# Nanobody substitutions against a DUF4440 domain-containing protein

Target, a DUF4440 domain-containing protein (possibly a single domain of it): MTAAQLQEHLHSLEERLLHPDREKDRKELTSLLASDFKEFCTSGRIFNINQLSHALQTSSARPATMSHFYVTALGEGAALATYHITTANSTSHHSSIWVQRNNRWQMLFHQGTIAA

Starting nanobody, numbered sequentially along the chain: QVQLVESGGGMVQPGGSLRLSCAASGFTIGFWYDSWVRRAPGKGPEWVSTINHDGSSISYAESVEGRFTISRDNAKNTLYLQMNSLKPEDTALYYCAKGVLLLGRLIFEYWGQGTQVTVSS

Folding the sequences together gives this model.
Amino acid sequence: MTAAQLQEHLHSLEERLLHPDREKDRKELTSLLASDFKEFCTSGRIFNINQLSHALQTSSARPATMSHFYVTALGEGAALATYHITTANSTSHHSSIWVQRNNRWQMLFHQGTIAA
Amino acid sequence: QVQLVESGGGMVQPGGSLRLSCAASGFTIGFWYDSWVRRAPGKGPEWVSTINHDGSSISYAESVEGRFTISRDNAKNTLYLQMNSLKPEDTALYYCAKGVLLLGRLIFEYWGQGTQVTVSS
């Protein structure tokens, strides 16, 4: 898989996570997360796969756009995705670490920072 | 422990005004999306307004824009909702909520118990 193909692939997965209301079955989004997934939330809390999956299943539809999506390879089967998300309330800068396990790309880590 | 306590609800005639307050305790300042959400009788929750962590972005539901004003006093750790030109359809239990960004989505983690607003003649 080329760097451009990987970037397009991970971008499509991140878009699915951004718009859980567009999923036919939101429970399928859990397959995009590693079992050891963590998010360091802006509140200072740490969220695991179960809490994140619950949030994806219960979140409301709100406008959001993703931009400046870039992927940096971190070695075999690992990638850093960085991007911006813009909503009516804010713009934020995001980083996600993706790993390939069992021939499936899955998000290991996510953190977002609110832009000034 | 974290706590959100709403106050300022009551009965008011159409066209009247109320100011709701939400006292927050146990939360760190500056990391939250503070919001008002309401639940009318027999209906699900309806988002009303959000102010972001530093006050630089404020948003309202279309049904209340121009009539309601959200504000926050960080020194008092208190969120406000000024409600003007109230209508019978504004009758609801009003909650304050604290939200976070989770994968870029606004998710409400904590809720108060609500304060009742009733708009009738």

All structures and outcomes described here were computed, and none was measured in an experiment.

## Step 1: F31G and L101D

With F31G in CDR1 and L101D in CDR3, the nanobody was predicted to bind much more tightly than the starting design. Binder position 31 only grazed the target, before and after. Binder L101 had also made little contact, whereas D101 rested against target C41 and T42 and hydrogen-bonded to the T42 side chain and the backbone of T42 and S43. The pose shifted, and binder Y33 gained contacts with the same loop.

A short carboxylate plausibly suited the loop's hydrogen-bond donors despite the nearby negative charge of target E39, although this step did not separate the two substitutions. Both were carried forward.

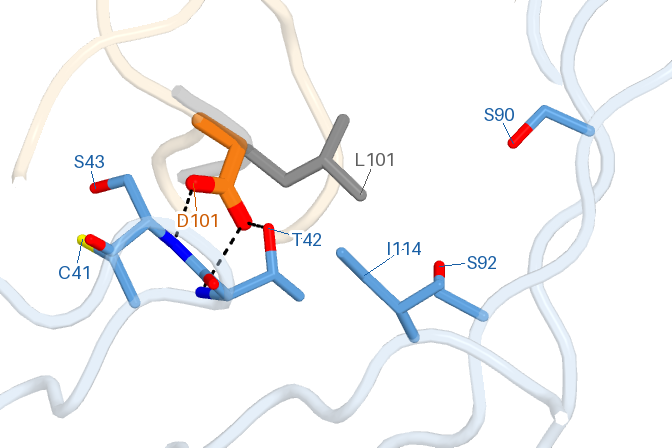
L101D beside target C41, T42 and S43, with the old side chain in gray, the new one in orange and target residues in blue. Only one of the repeated predictions is pictured each time, with dashes for its possible hydrogen bonds; the text follows the consensus of the predictions, so the two can differ.

## Step 2: R105G

The CDR3 substitution R105G was strongly disfavored by the calculation relative to the best design so far, and was dropped. The arginine had lain against target L18 and P20 while hydrogen-bonding to S60 and the backbone of A55 and T58. Glycine only brushed target L18. Losing both the long stem and its polar tip probably outweighed any relief from the like charge of target R26.

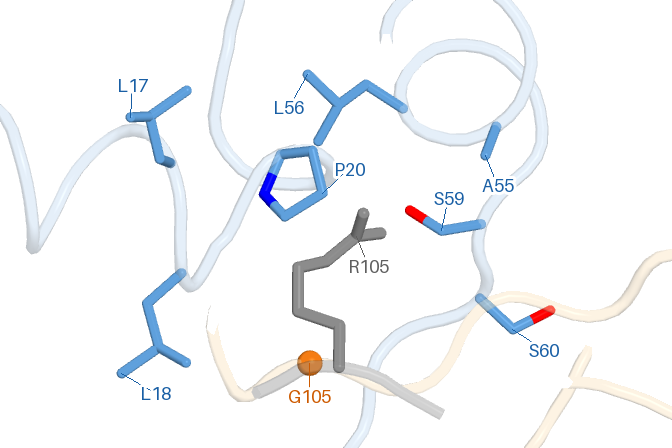
R105G near target L18, P20, A55 and S60.

## Step 3: L103I

L103I, also in CDR3, made the modelled interface deteriorate sharply and was not kept. The leucine had nestled among target L17, L52, M107 and H110, with its backbone hydrogen-bonded to target E39. Isoleucine lost the M107 contact and that hydrogen bond. Since the two side chains are equal in size, branching next to the backbone may have fitted this largely hydrophobic pocket less well.

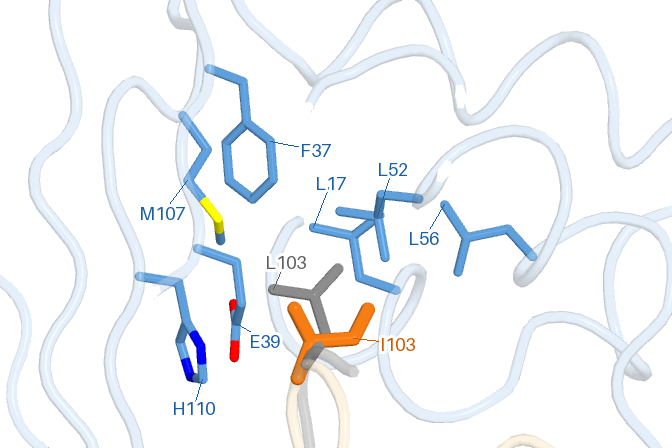
L103I among target L17, E39, L52, M107 and H110.

## Step 4: L106Q

After L106Q in CDR3, predicted binding was much weaker, so the leucine stayed. It had packed against target A61 and R62 and made a main-chain hydrogen bond with the A61 backbone. Glutamine retained only the R62 contact. The nonpolar side chain may have helped hold the two backbones together.

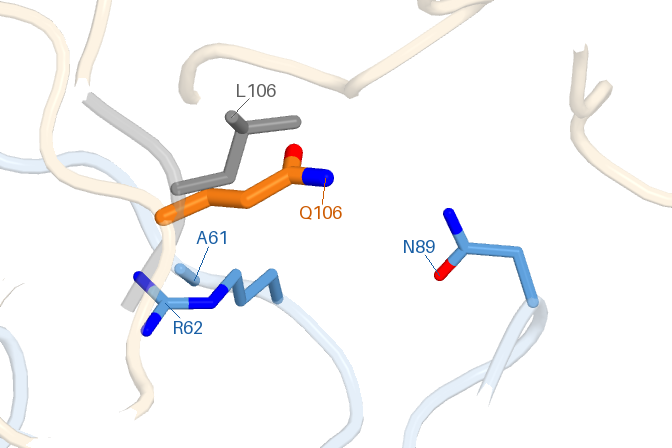
L106Q next to target A61, R62 and N89.

## Step 5: D101F

By the model, D101F left the nanobody far less likely to bind, and it was set aside. The aspartate's hydrogen bonds to target T42 and S43 disappeared, and phenylalanine merely skimmed target E39, C41 and T42. This suggested that the loop rewarded a polar partner more than added hydrophobic bulk.

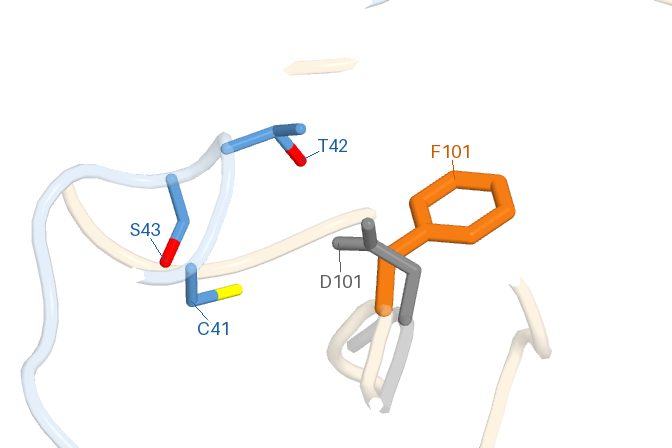
D101F facing target C41, T42 and S43.

## Step 6: R105H

The R105H variant was predicted to bind much more weakly and was discarded. Histidine still touched target L18 and P20, but it hydrogen-bonded to target S59 and the L17 backbone in place of A55, T58 and S60. The pose shifted, and binder Y33 lost its hold on target T42 and S43. Taken with the glycine result, this pointed to a need for arginine's reach and hydrogen-bonding pattern.

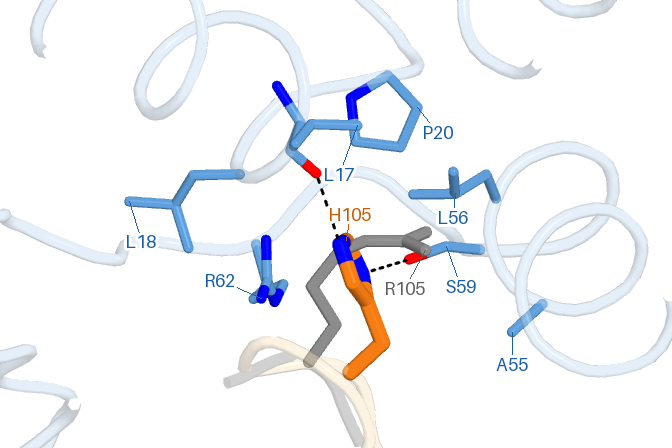
R105H with target L17, L18, P20 and S59.

## Step 7: Y33F and L106Q

Pairing Y33F in CDR1 with L106Q made binding far less likely, by the model, and neither was kept. Binder Y33 had hydrogen-bonded to target T42 and leaned on S43, while binder L106 had engaged target A61 and R62. The variant could not be placed reliably, so its contacts were unknown. Because L106Q had already been costly alone, the effect of removing the tyrosine hydroxyl remained unresolved.

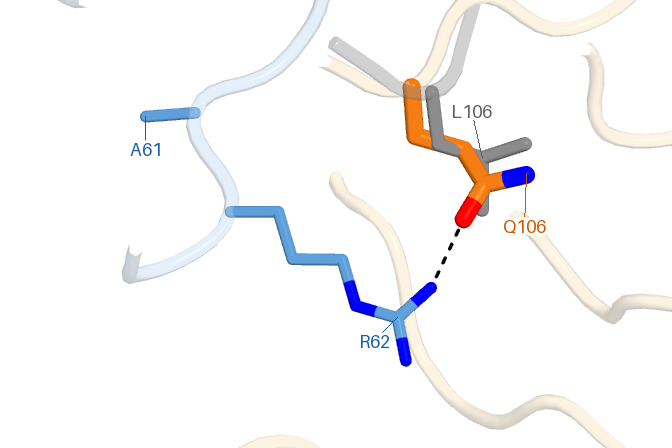
L106Q alongside target A61 and R62.

## Step 8: Y33L

The calculation strongly disfavored Y33L, and tyrosine was retained. No dependable pose emerged to show what had changed. Leucine has neither an aromatic ring nor a hydroxyl, so losing the tyrosine's contacts with target T42 and S43 was a plausible explanation.

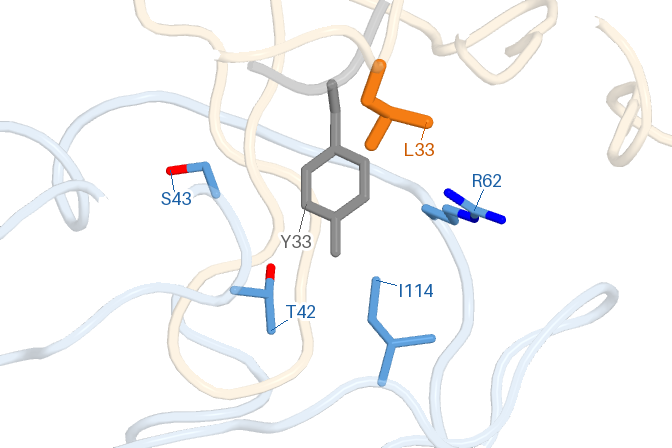
Y33L near target T42, S43, R62 and I114.

## Step 9: E109Q

With E109Q in CDR3, the modelled interface improved, and this variant became the best design so far. The glutamate had formed a salt bridge with target R45, whereas glutamine had no lasting contact with the target. Meanwhile, the backbone of binder G31 gained a hydrogen bond to R45. The target arginine may have been freed to pair with CDR1, though the contacts did not fully explain why that trade helped.

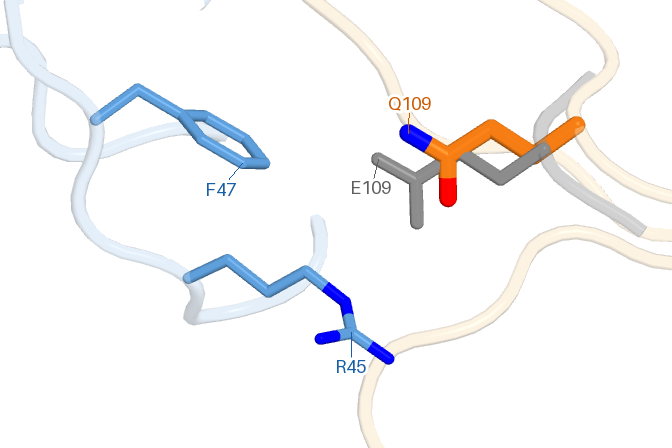
E109Q beside target R45 and F47.

## Step 10: S57R

S57R in CDR2 gave much weaker predicted binding and was not adopted. Serine had hydrogen-bonded to target S90 and touched I114, and arginine kept only the latter contact. Elsewhere, binder V100 lost its packing against target R45, as did binder D101 against target C41. The long side chain may have been hard to accommodate without disturbing the rest of the interface.

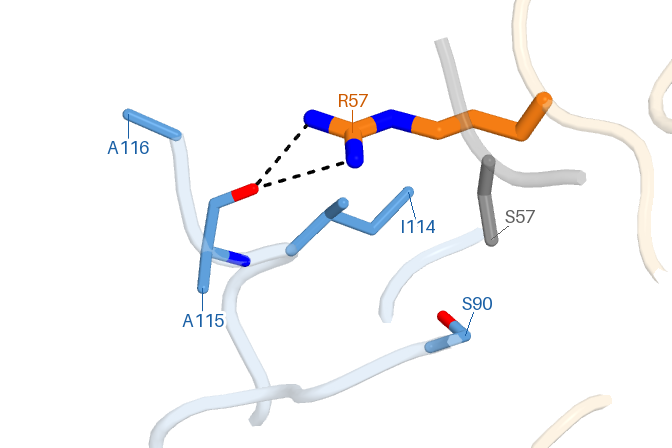
S57R near target S90, I114, A115 and A116.

## Step 11: G31Q and L103I

The modelled interface deteriorated when G31Q and L103I were combined, and both were dropped. Binder Q31 lay against target R45 but lacked glycine's backbone hydrogen bond to it. Binder I103 again missed target M107, although this time its backbone bond to target E39 survived. The lost M107 contact was thus common to both isoleucine variants, but each substitution's share in this outcome was unclear.

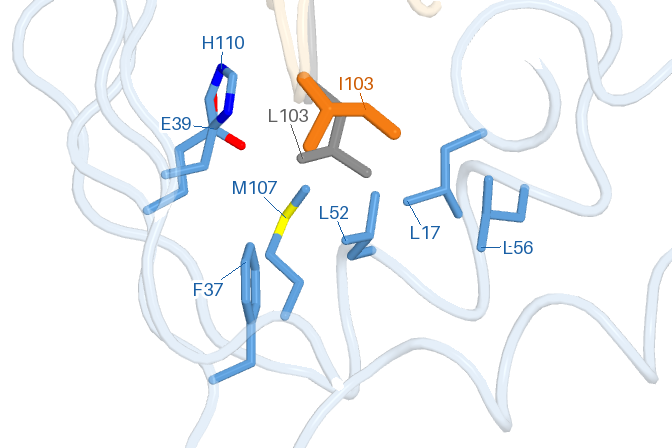
L103I surrounded by target L17, E39, L52, M107 and H110.

## Step 12: G31Q and T50I

G31Q together with the CDR2 substitution T50I was heavily disfavored by the calculation, and the pair went no further. Beforehand, binder G31 had bonded through its backbone to target R45, and binder T50 had only just reached target R62. The model found no trustworthy arrangement for the variant, so contacts could not explain the decline or assign it to either change.

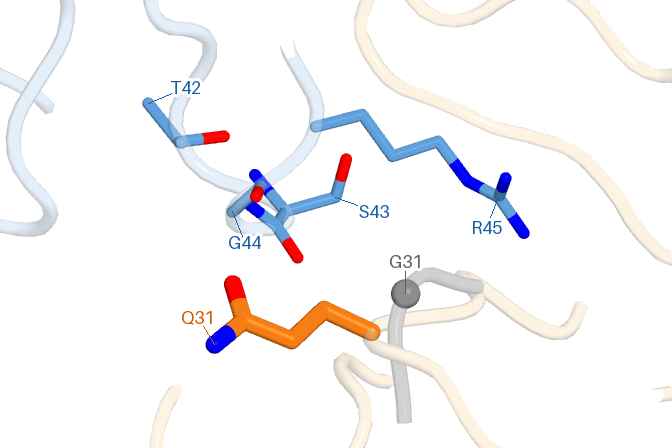
G31Q near target T42, S43, G44 and R45, with the variant laid onto the earlier design's pose.

## Step 13: L102D and L106Q

A variant carrying L102D and L106Q in CDR3 was far less likely to bind, by the model, and was set aside. Binder L102 had packed against target F47, L52 and A55, and binder L106 against target A61 and R62. The new pose was too uncertain to interpret. An aspartate at binder position 102 might have been repelled by target E39, but the already unfavorable L106Q could have accounted for the result.

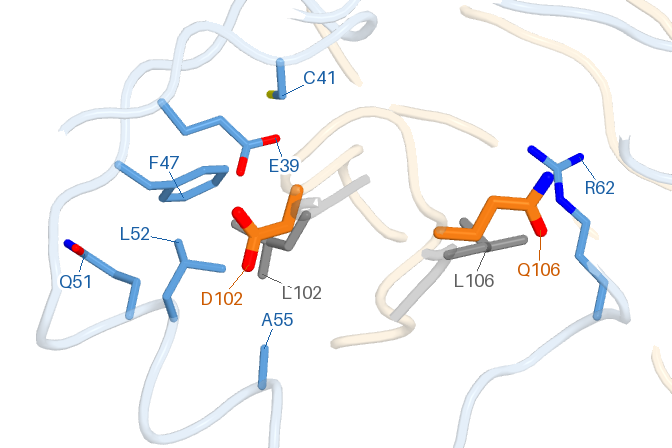
L102D and L106Q with target E39, F47, L52, A55 and R62, the variant being overlaid on the earlier design's pose.

## Step 14: F108R

F108R in CDR3 was strongly disfavored by the calculation, so phenylalanine remained. Its ring had rested on target A61, while the arginine variant yielded no reliable pose. A charged, flexible side chain was probably a poor replacement against that small nonpolar residue.

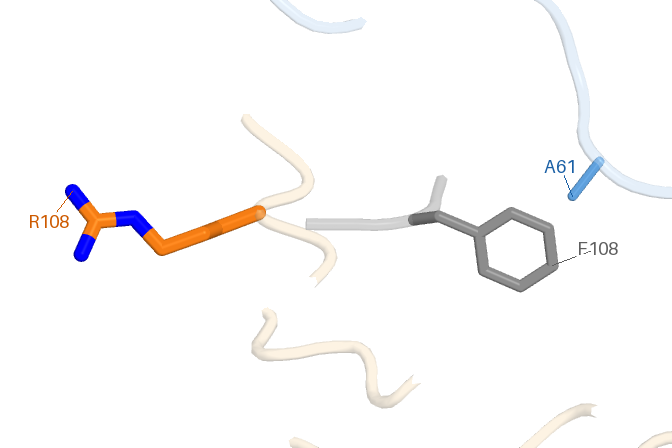
F108R next to target A61, with the variant superposed on the earlier design's pose.

## Step 15: V100I

Predicted binding was essentially unchanged by V100I in CDR3, and the best design so far kept its valine. Both side chains packed against target R45 and F47, although the variant lost the contact between binder L102 and target A55. The site appeared to tolerate an extra carbon without rewarding it.

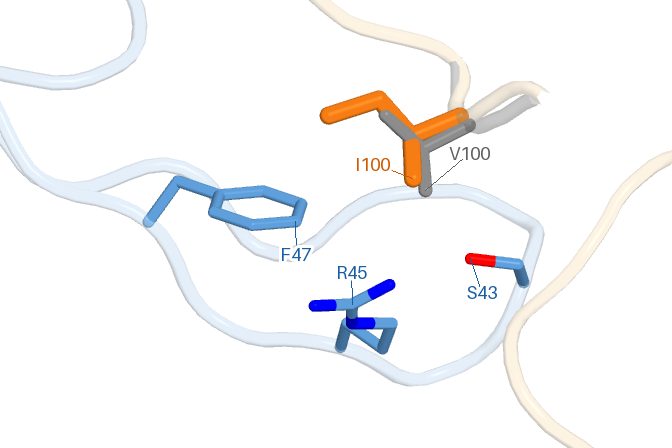
V100I beside target S43, R45 and F47.

## Step 16: G31F and Y33S

With G31F and Y33S, the modelled interface deteriorated greatly, and neither was carried forward. The nanobody adopted a different pose. Binder position 31 left target R45 for N50, Q51 and H54, and binder S33 hydrogen-bonded to R45 where tyrosine had engaged target T42 and S43. The new contacts apparently did not make up for the old arrangement, and either substitution could have caused the move.

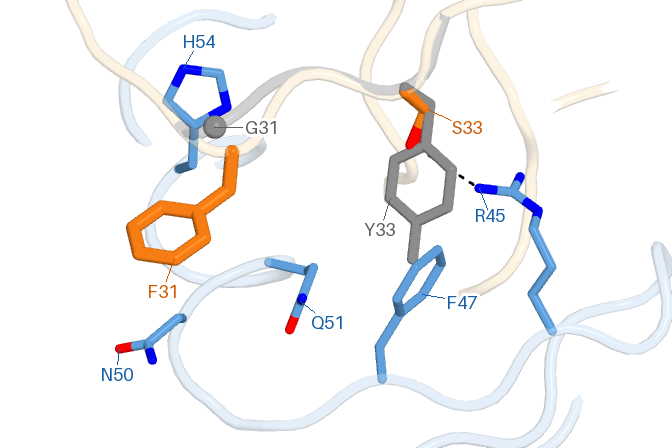
G31F and Y33S near target R45, N50, Q51 and H54, with the old binder laid onto the new pose.

## Step 17: L102S

The L102S variant was predicted to bind more tightly and became the best design so far. Serine gave up leucine's packing against target L52 and A55, kept the F47 contact and hydrogen-bonded to target E39. The close approach of like charges between binder D101 and target E39 also disappeared. A small, neutral hydrogen-bond donor seemed to suit this acidic neighbor better than a hydrophobic side chain.

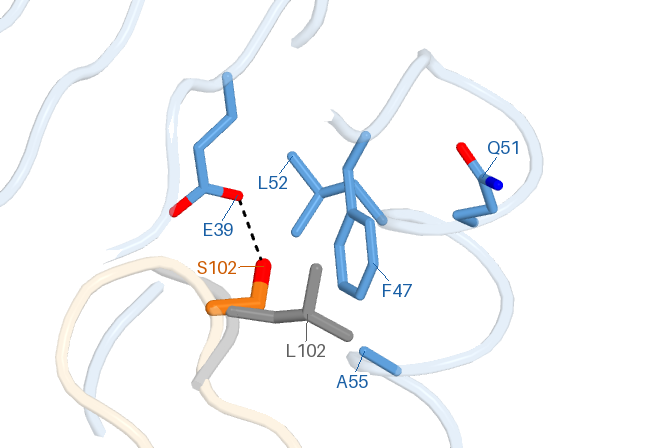
L102S among target E39, F47, L52 and A55.

## Step 18: D101Y

D101Y made predicted binding much weaker and was discarded. Tyrosine hydrogen-bonded to target R62 but lost the aspartate's contacts with target C41, T42 and S43, and binder F108 came away from target A61. As with leucine and phenylalanine, a bulkier side chain seemed unable to reproduce the carboxylate's fit to the loop.

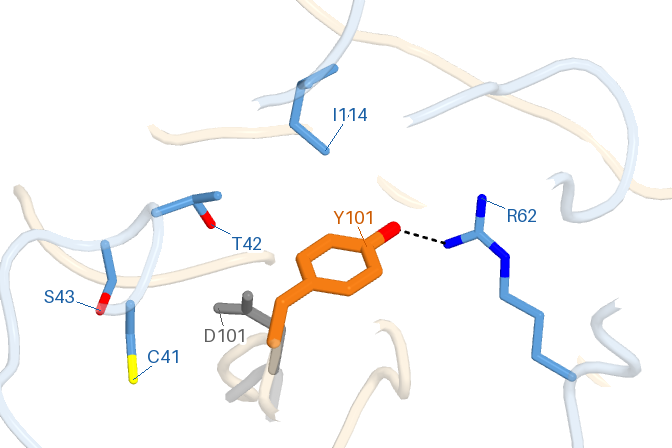
D101Y with target C41, T42, S43 and R62.

## The final design and what the target favors

The best design overall came from step 17 and carried F31G, L101D, L102S and E109Q. It was predicted to bind much more tightly than the starting nanobody, with a confidently modelled interface.

Final nanobody: QVQLVESGGGMVQPGGSLRLSCAASGFTIGGWYDSWVRRAPGKGPEWVSTINHDGSSISYAESVEGRFTISRDNAKNTLYLQMNSLKPEDTALYYCAKGVDSLGRLIFQYWGQGTQVTVSS

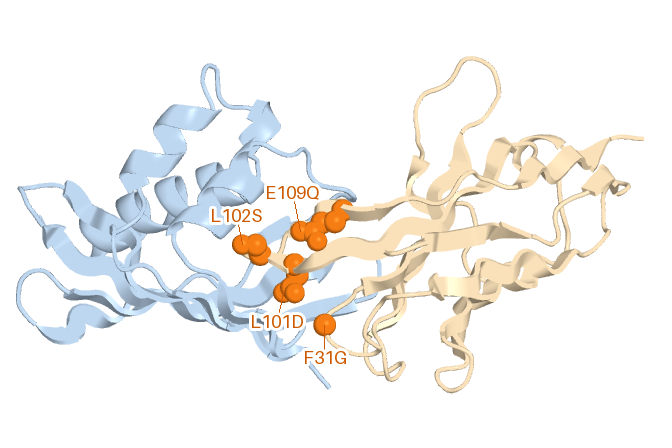
The whole final complex, with the target in pale blue, the binder in pale orange and side chains that differ from the start as orange spheres.

The predictions favored an interface carried mainly by CDR3. Its polar contacts were best served by aspartate at binder position 101 for the target T42–S43 loop, serine at 102 for target E39, and arginine at 105 to span target L18 and P20 and reach A55, T58 and S60. For packing, they favored leucine at 103 in the pocket of target L17, L52, M107 and H110, with leucine at 106 and phenylalanine at 108 against target A61. Valine and isoleucine served equally at 100, and glutamine was preferred at 109 despite the lost salt bridge.

Outside CDR3, the favored design had tyrosine at 33 against target T42 and S43, and a small serine at 57 beside target S90. Glycine at 31 offered its backbone to target R45, though that position was never varied alone.

The predictions argued against aromatic residues at binder position 101, isoleucine at 103, shorter side chains at 105, glutamine at 106, leucine at 33, and arginine at either 57 or 108.